# A helical minibinder against a Clostridium IS200-like transposase

Target, the Transposase IS200 like protein from Clostridium (possibly a single domain of it): MPRKNRLWREGSILHITVRGNRKEDIFKSQEDYCVYLRNLQHSIKFYNNEFEILSYCLMTNHIHLQIETKKVHIKKLMGKINTFYAKYFNNKYDYHGHLFQGRYGSQIIDSDSYILEASRYISLNPVRANIVKKPEDYEWSSYPMLIGKRKEKLINSDRILSYFIQSRKRELYRMYVESAIR

Starting minibinder, 63 residues: SSFERARLELDKFLARIIVRKLKRIRRAGGEDSDEYRRLMDKLRLILPENPDDEEIRRLIASL

The site ran from target D112 and L116, across Y163 and the loop bearing F164, I165 and R168, to a helix carrying E171, L172, M175 and Y176. Binder helix 1 lay along this surface, while helix 2 met the loop and E171.

Each trial made one swap in the running best, which was replaced only when a variant ranked higher. All structures and outcomes came from prediction, with none measured in an assay.

## The face of helix 2

The first trial made the swap L45W. By the model's reckoning, the variant was a far weaker binder than the starting design. Leucine had rested against target I165 and R168, whereas tryptophan left I165 for E171 and L172, and binder I17 lost target M175. New contacts formed elsewhere, but the bulky ring probably disturbed the seating of both helices.

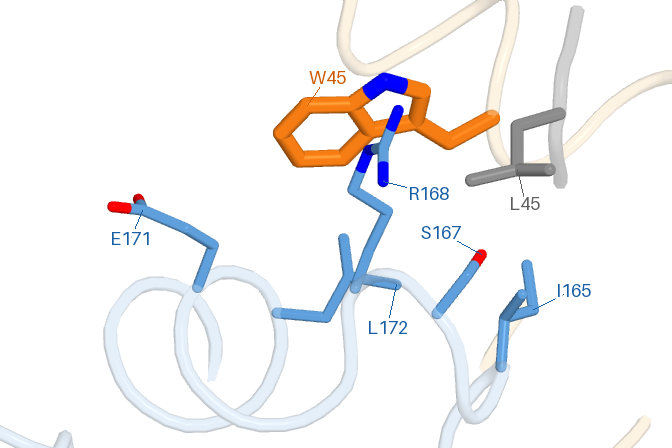
L45W, with the old side chain in gray, the new one in orange, and target residues including I165, R168, E171 and L172 in blue. Dashes in these pictures mark polar contacts in a single prediction; the discussion ignores those that don't recur across predictions.

In the L39Y variant, predicted recognition of the target was essentially intact. Leucine and tyrosine alike only grazed target M175, so the larger side chain apparently had little to offer. The swap was not kept.

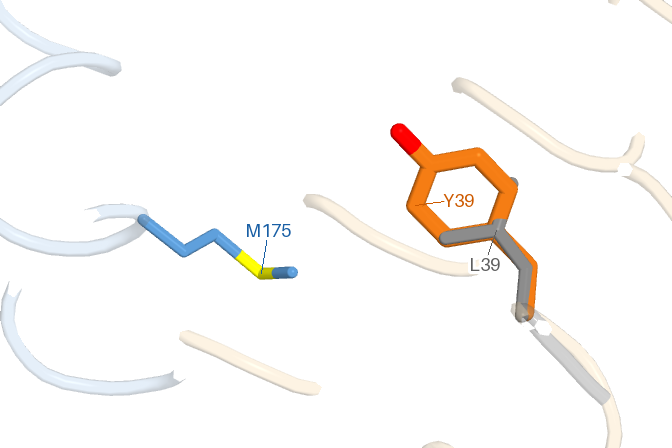
L39Y beside target M175.

## Along helix 1

Taken alone, R7M was expected to make binding much less tight than in the running best. Arginine had lain against target Y163 and hydrogen-bonded to its backbone. With methionine, the binder could not be placed reliably, suggesting that length without a charged tip was insufficient.

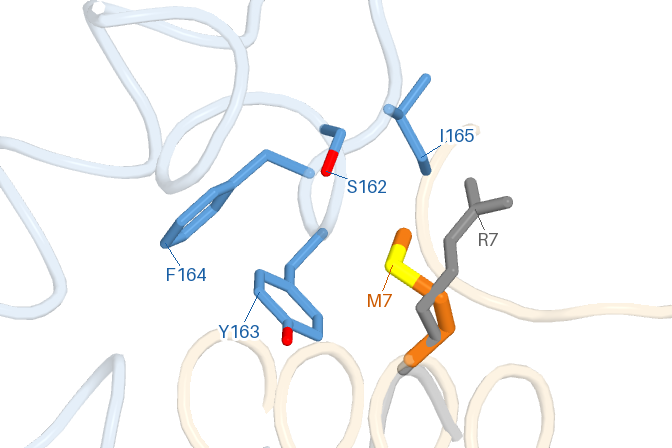
R7M laid onto the earlier pose, near target Y163 and F164.

The model reckoned the L14W variant a far weaker binder than the running best. Leucine had nestled among target F164, L172, M175 and Y176, and the variant had no dependable pose. This hydrophobic hollow probably lacked room for an indole ring.

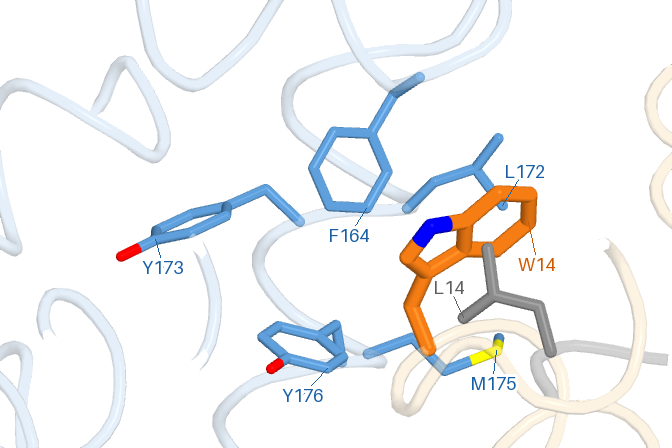
L14W laid onto the earlier pose, among target F164, L172, M175 and Y176.

With F3P, computed recognition was much poorer. Phenylalanine had leaned on target Y163 while its backbone hydrogen-bonded to target D112, and no convincing complex survived the swap. Proline lacks both an aromatic ring and a backbone NH, so either loss could have mattered.

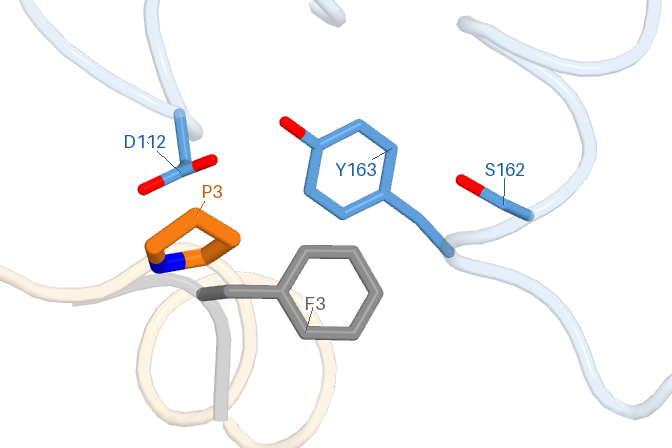
F3P laid onto the earlier pose, near target D112 and Y163.

On its own, R7E was predicted to loosen binding greatly. Where arginine had held target Y163, the binder's placement became uncertain. Glutamate reversed the charge and may have been unwelcome beside the target's backbone carbonyls.

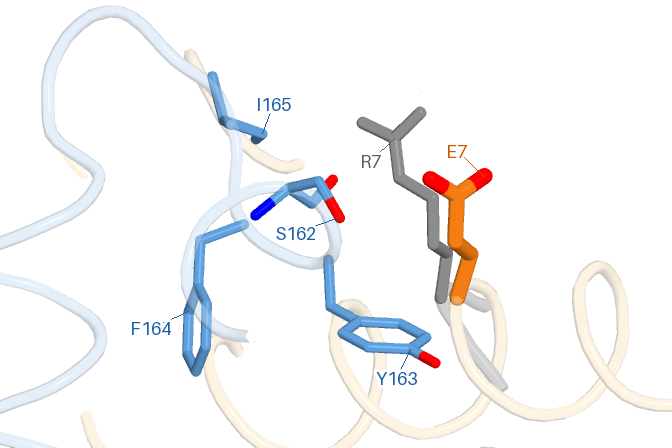
R7E laid onto the earlier pose, beside target S162 through I165.

By the model's estimate, L10V gave a weaker binder than the running best. Leucine had reached target L116, Y163, F164 and Y176, but valine touched only F164. The shorter side chain probably left this pocket underfilled, and valine is also less suited to helices.

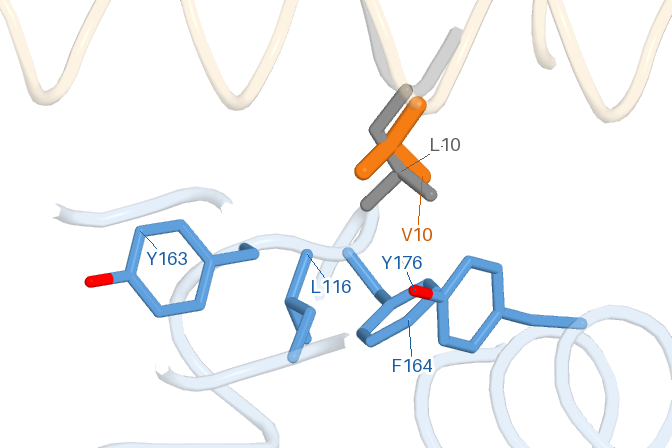
L10V among target L116, Y163, F164 and Y176.

In the F3R variant, modelled recognition was poorer. Arginine kept the backbone bond to target D112 and the contact with Y163, and added hydrogen bonds to S162 and Y163. However, it approached the positive target R159, and binder A6 lost Y163. Repulsion and looser packing may have outweighed the new bonds.

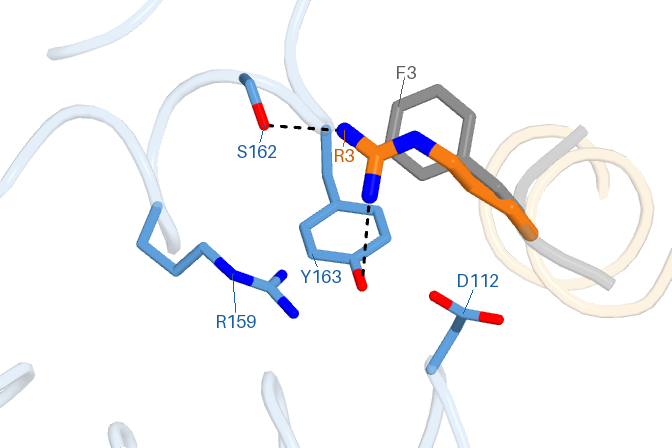
F3R with target D112, R159, S162 and Y163.

Taken alone, the R7K variant was expected to bind about as tightly as the running best. Lysine stayed against target Y163 without arginine's hydrogen bond. Set beside methionine and glutamate, this suggested that a long, positive side chain mattered more than that bond. Arginine was retained.

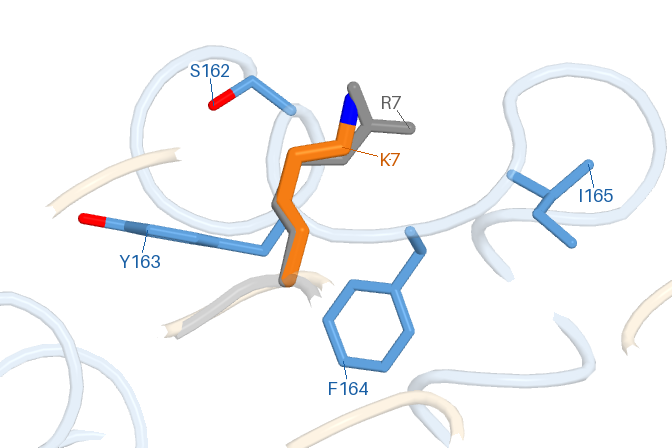
R7K beside target S162 through I165.

The model judged S2R a far weaker binder than the running best, still the starting design. Serine had hydrogen-bonded to target D112. Although arginine might seem a natural partner for aspartate, no reliable pose emerged, perhaps because the start of the helix needed a small polar residue.

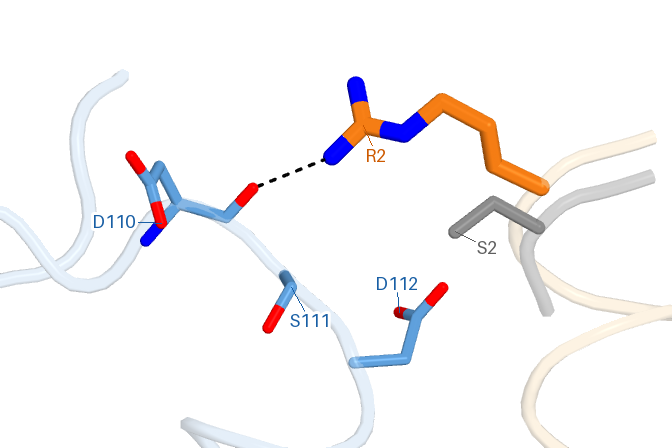
S2R near target D110, S111 and D112.

## Around the target loop

In the K42L variant, predicted recognition was better, and it became the running best. Lysine had formed a salt bridge with target E171, whereas leucine settled against R168 and L172. Binder R38 now lay near target R168 and paired with E171. The gain could have come from nonpolar packing or from removing a positive charge near R168.

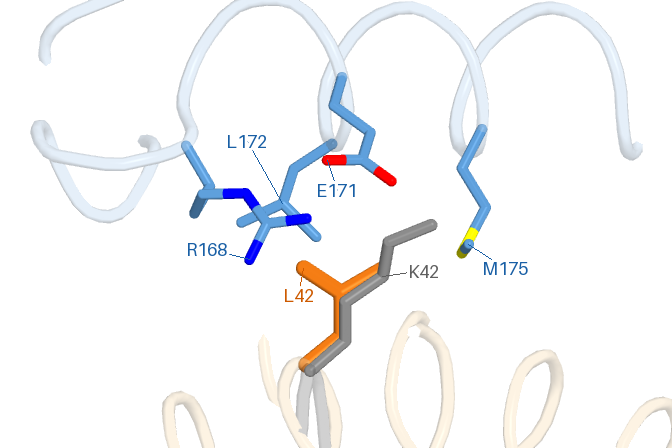
K42L among target R168, E171, L172 and M175.

Added to K42L, R38N was predicted to make binding much less tight. Arginine had bridged to target E171 despite the like charge of nearby R168, and with asparagine the model found no trustworthy arrangement. That salt bridge may have been important in this background.

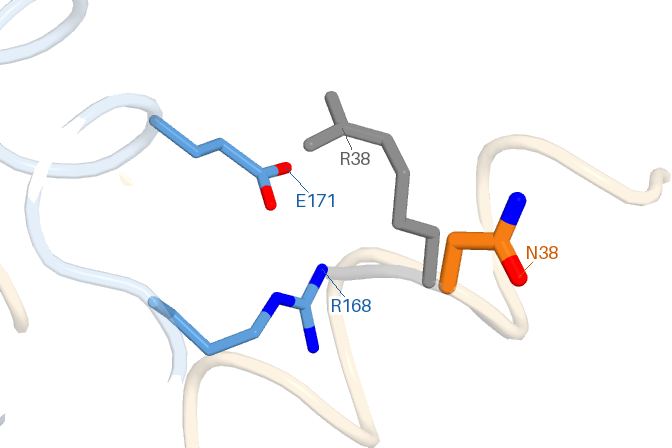
R38N laid onto the earlier pose, near target R168 and E171.

By the model's reckoning, L45Y gave a weaker binder than the running best. Tyrosine kept leucine's contact with target R168 but lost I165, as tryptophan had. Large aromatic rings seemed to fit this loop less well than leucine.

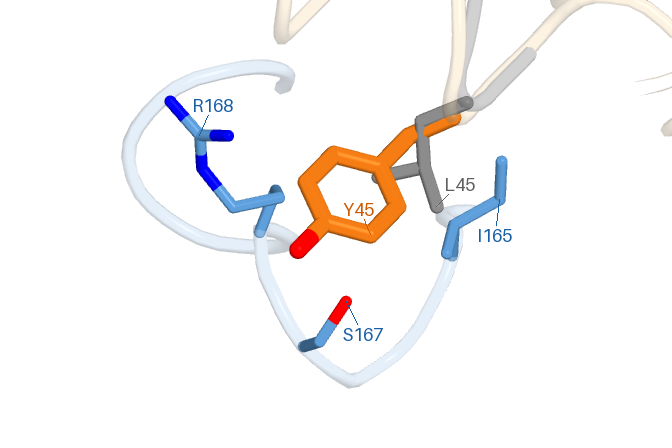
L45Y beside target I165, S167 and R168.

With R7S, computed recognition was far poorer. The binder took a different pose, in which serine met target Q41 in place of arginine's partner Y163. This again suggested that a long, positive residue here helped to position helix 1.

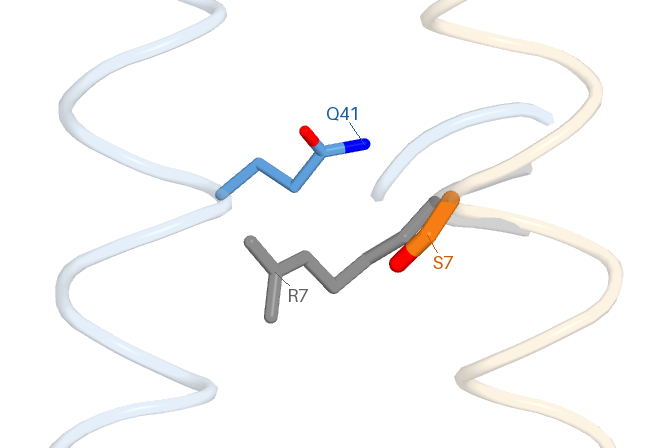
R7S near target Q41, with the old binder laid onto the new pose.

The L42G variant was expected to bind about as tightly as the running best. Glycine gave up the packing against target L172 and only brushed R168, while binder R38 gained a backbone hydrogen bond to R168. The earlier gain may therefore have owed more to removing lysine than to adding leucine, though the new bond could have compensated. Leucine stayed.

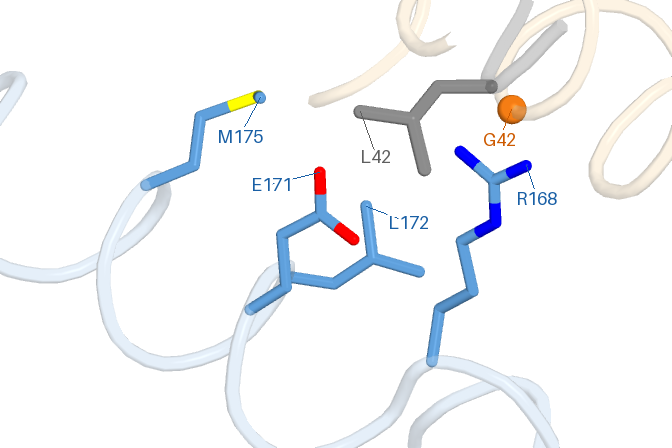
L42G among target R168, E171, L172 and M175.

## The hydrophobic center and its surroundings

The model rated L10M about as good a binder as the running best. Methionine still reached target L116, F164 and Y176, although it lost Y163 and binder R7 lost its hydrogen bond. Comparison with valine suggested that reaching L116 and Y176 was what counted. The swap was not carried forward.

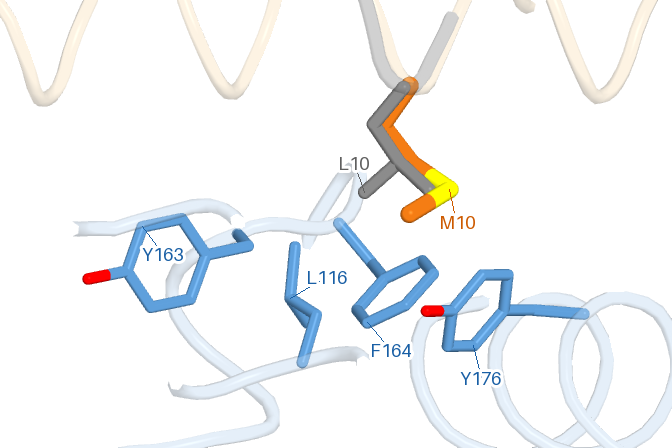
L10M among target L116, Y163, F164 and Y176.

In the D11N variant, predicted recognition was better, making K42L+D11N the running best. Neither aspartate nor asparagine touched the target consistently, so the contacts did not explain the gain.

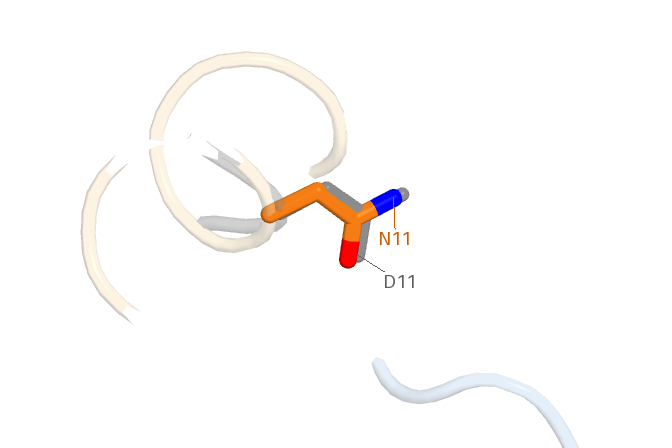
D11N, with no target residue close enough to be drawn.

Tried on K42L+D11N, R38N was expected to leave binding about as tight as before. Asparagine hydrogen-bonded to target R168 and E171, replacing both a repulsion and a salt bridge, perhaps an even trade. Only D11N distinguished this from the earlier R38N trial, so tolerance appeared to depend on the background, for reasons the contacts left unclear. Arginine was kept.

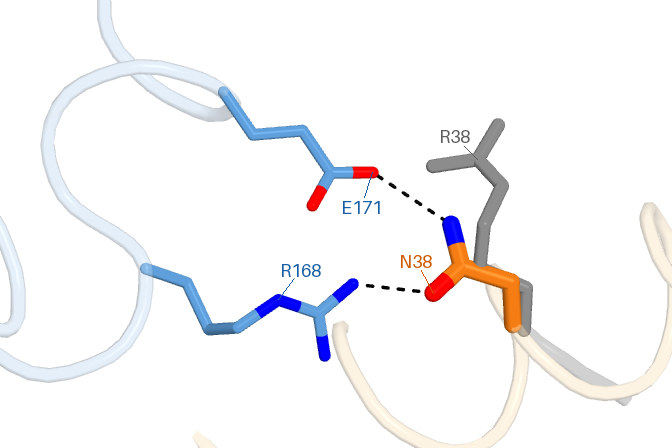
R38N with target R168 and E171.

## The whole interface

The best design overall was K42L+D11N, predicted to bind far better than the start and modelled with a confident interface.

Final sequence: SSFERARLELNKFLARIIVRKLKRIRRAGGEDSDEYRRLMDLLRLILPENPDDEEIRRLIASL

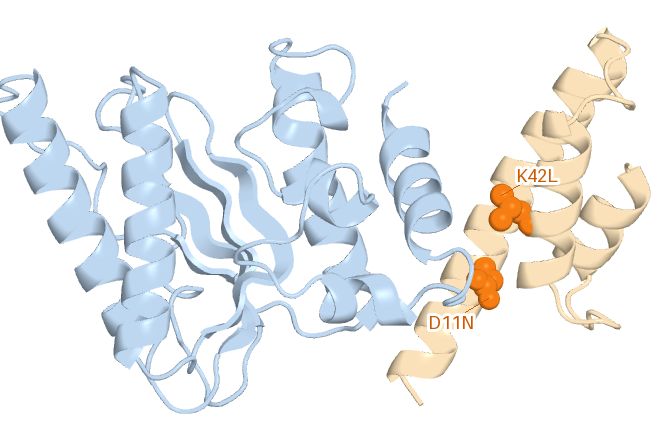
The final complex, with the target pale blue, the binder pale orange, and the side chains changed by K42L+D11N as orange spheres.

The predictions favored a helix presenting medium-sized hydrophobic side chains to target L116, F164, L172, M175 and Y176. Binder position 10 accepted leucine or methionine but fared worse with valine, and position 14 preferred leucine to tryptophan. Binder F13, I17, I18 and I46 extended the packing but were never varied.

Near target D112 and Y163, the model preferred a small hydrogen-bonding serine at binder position 2, phenylalanine at 3, and a long, positive arginine or lysine at 7. It disfavored arginine at 2 or 3, proline at 3, and the neutral or acidic replacements tried at 7.

On helix 2, the predictions favored leucine over large aromatics at 45, and leucine or glycine over lysine at 42. Arginine was the safer choice at 38, where asparagine was tolerated only alongside D11N. Asparagine was itself favored over aspartate at binder position 11, despite making no lasting contact with the target.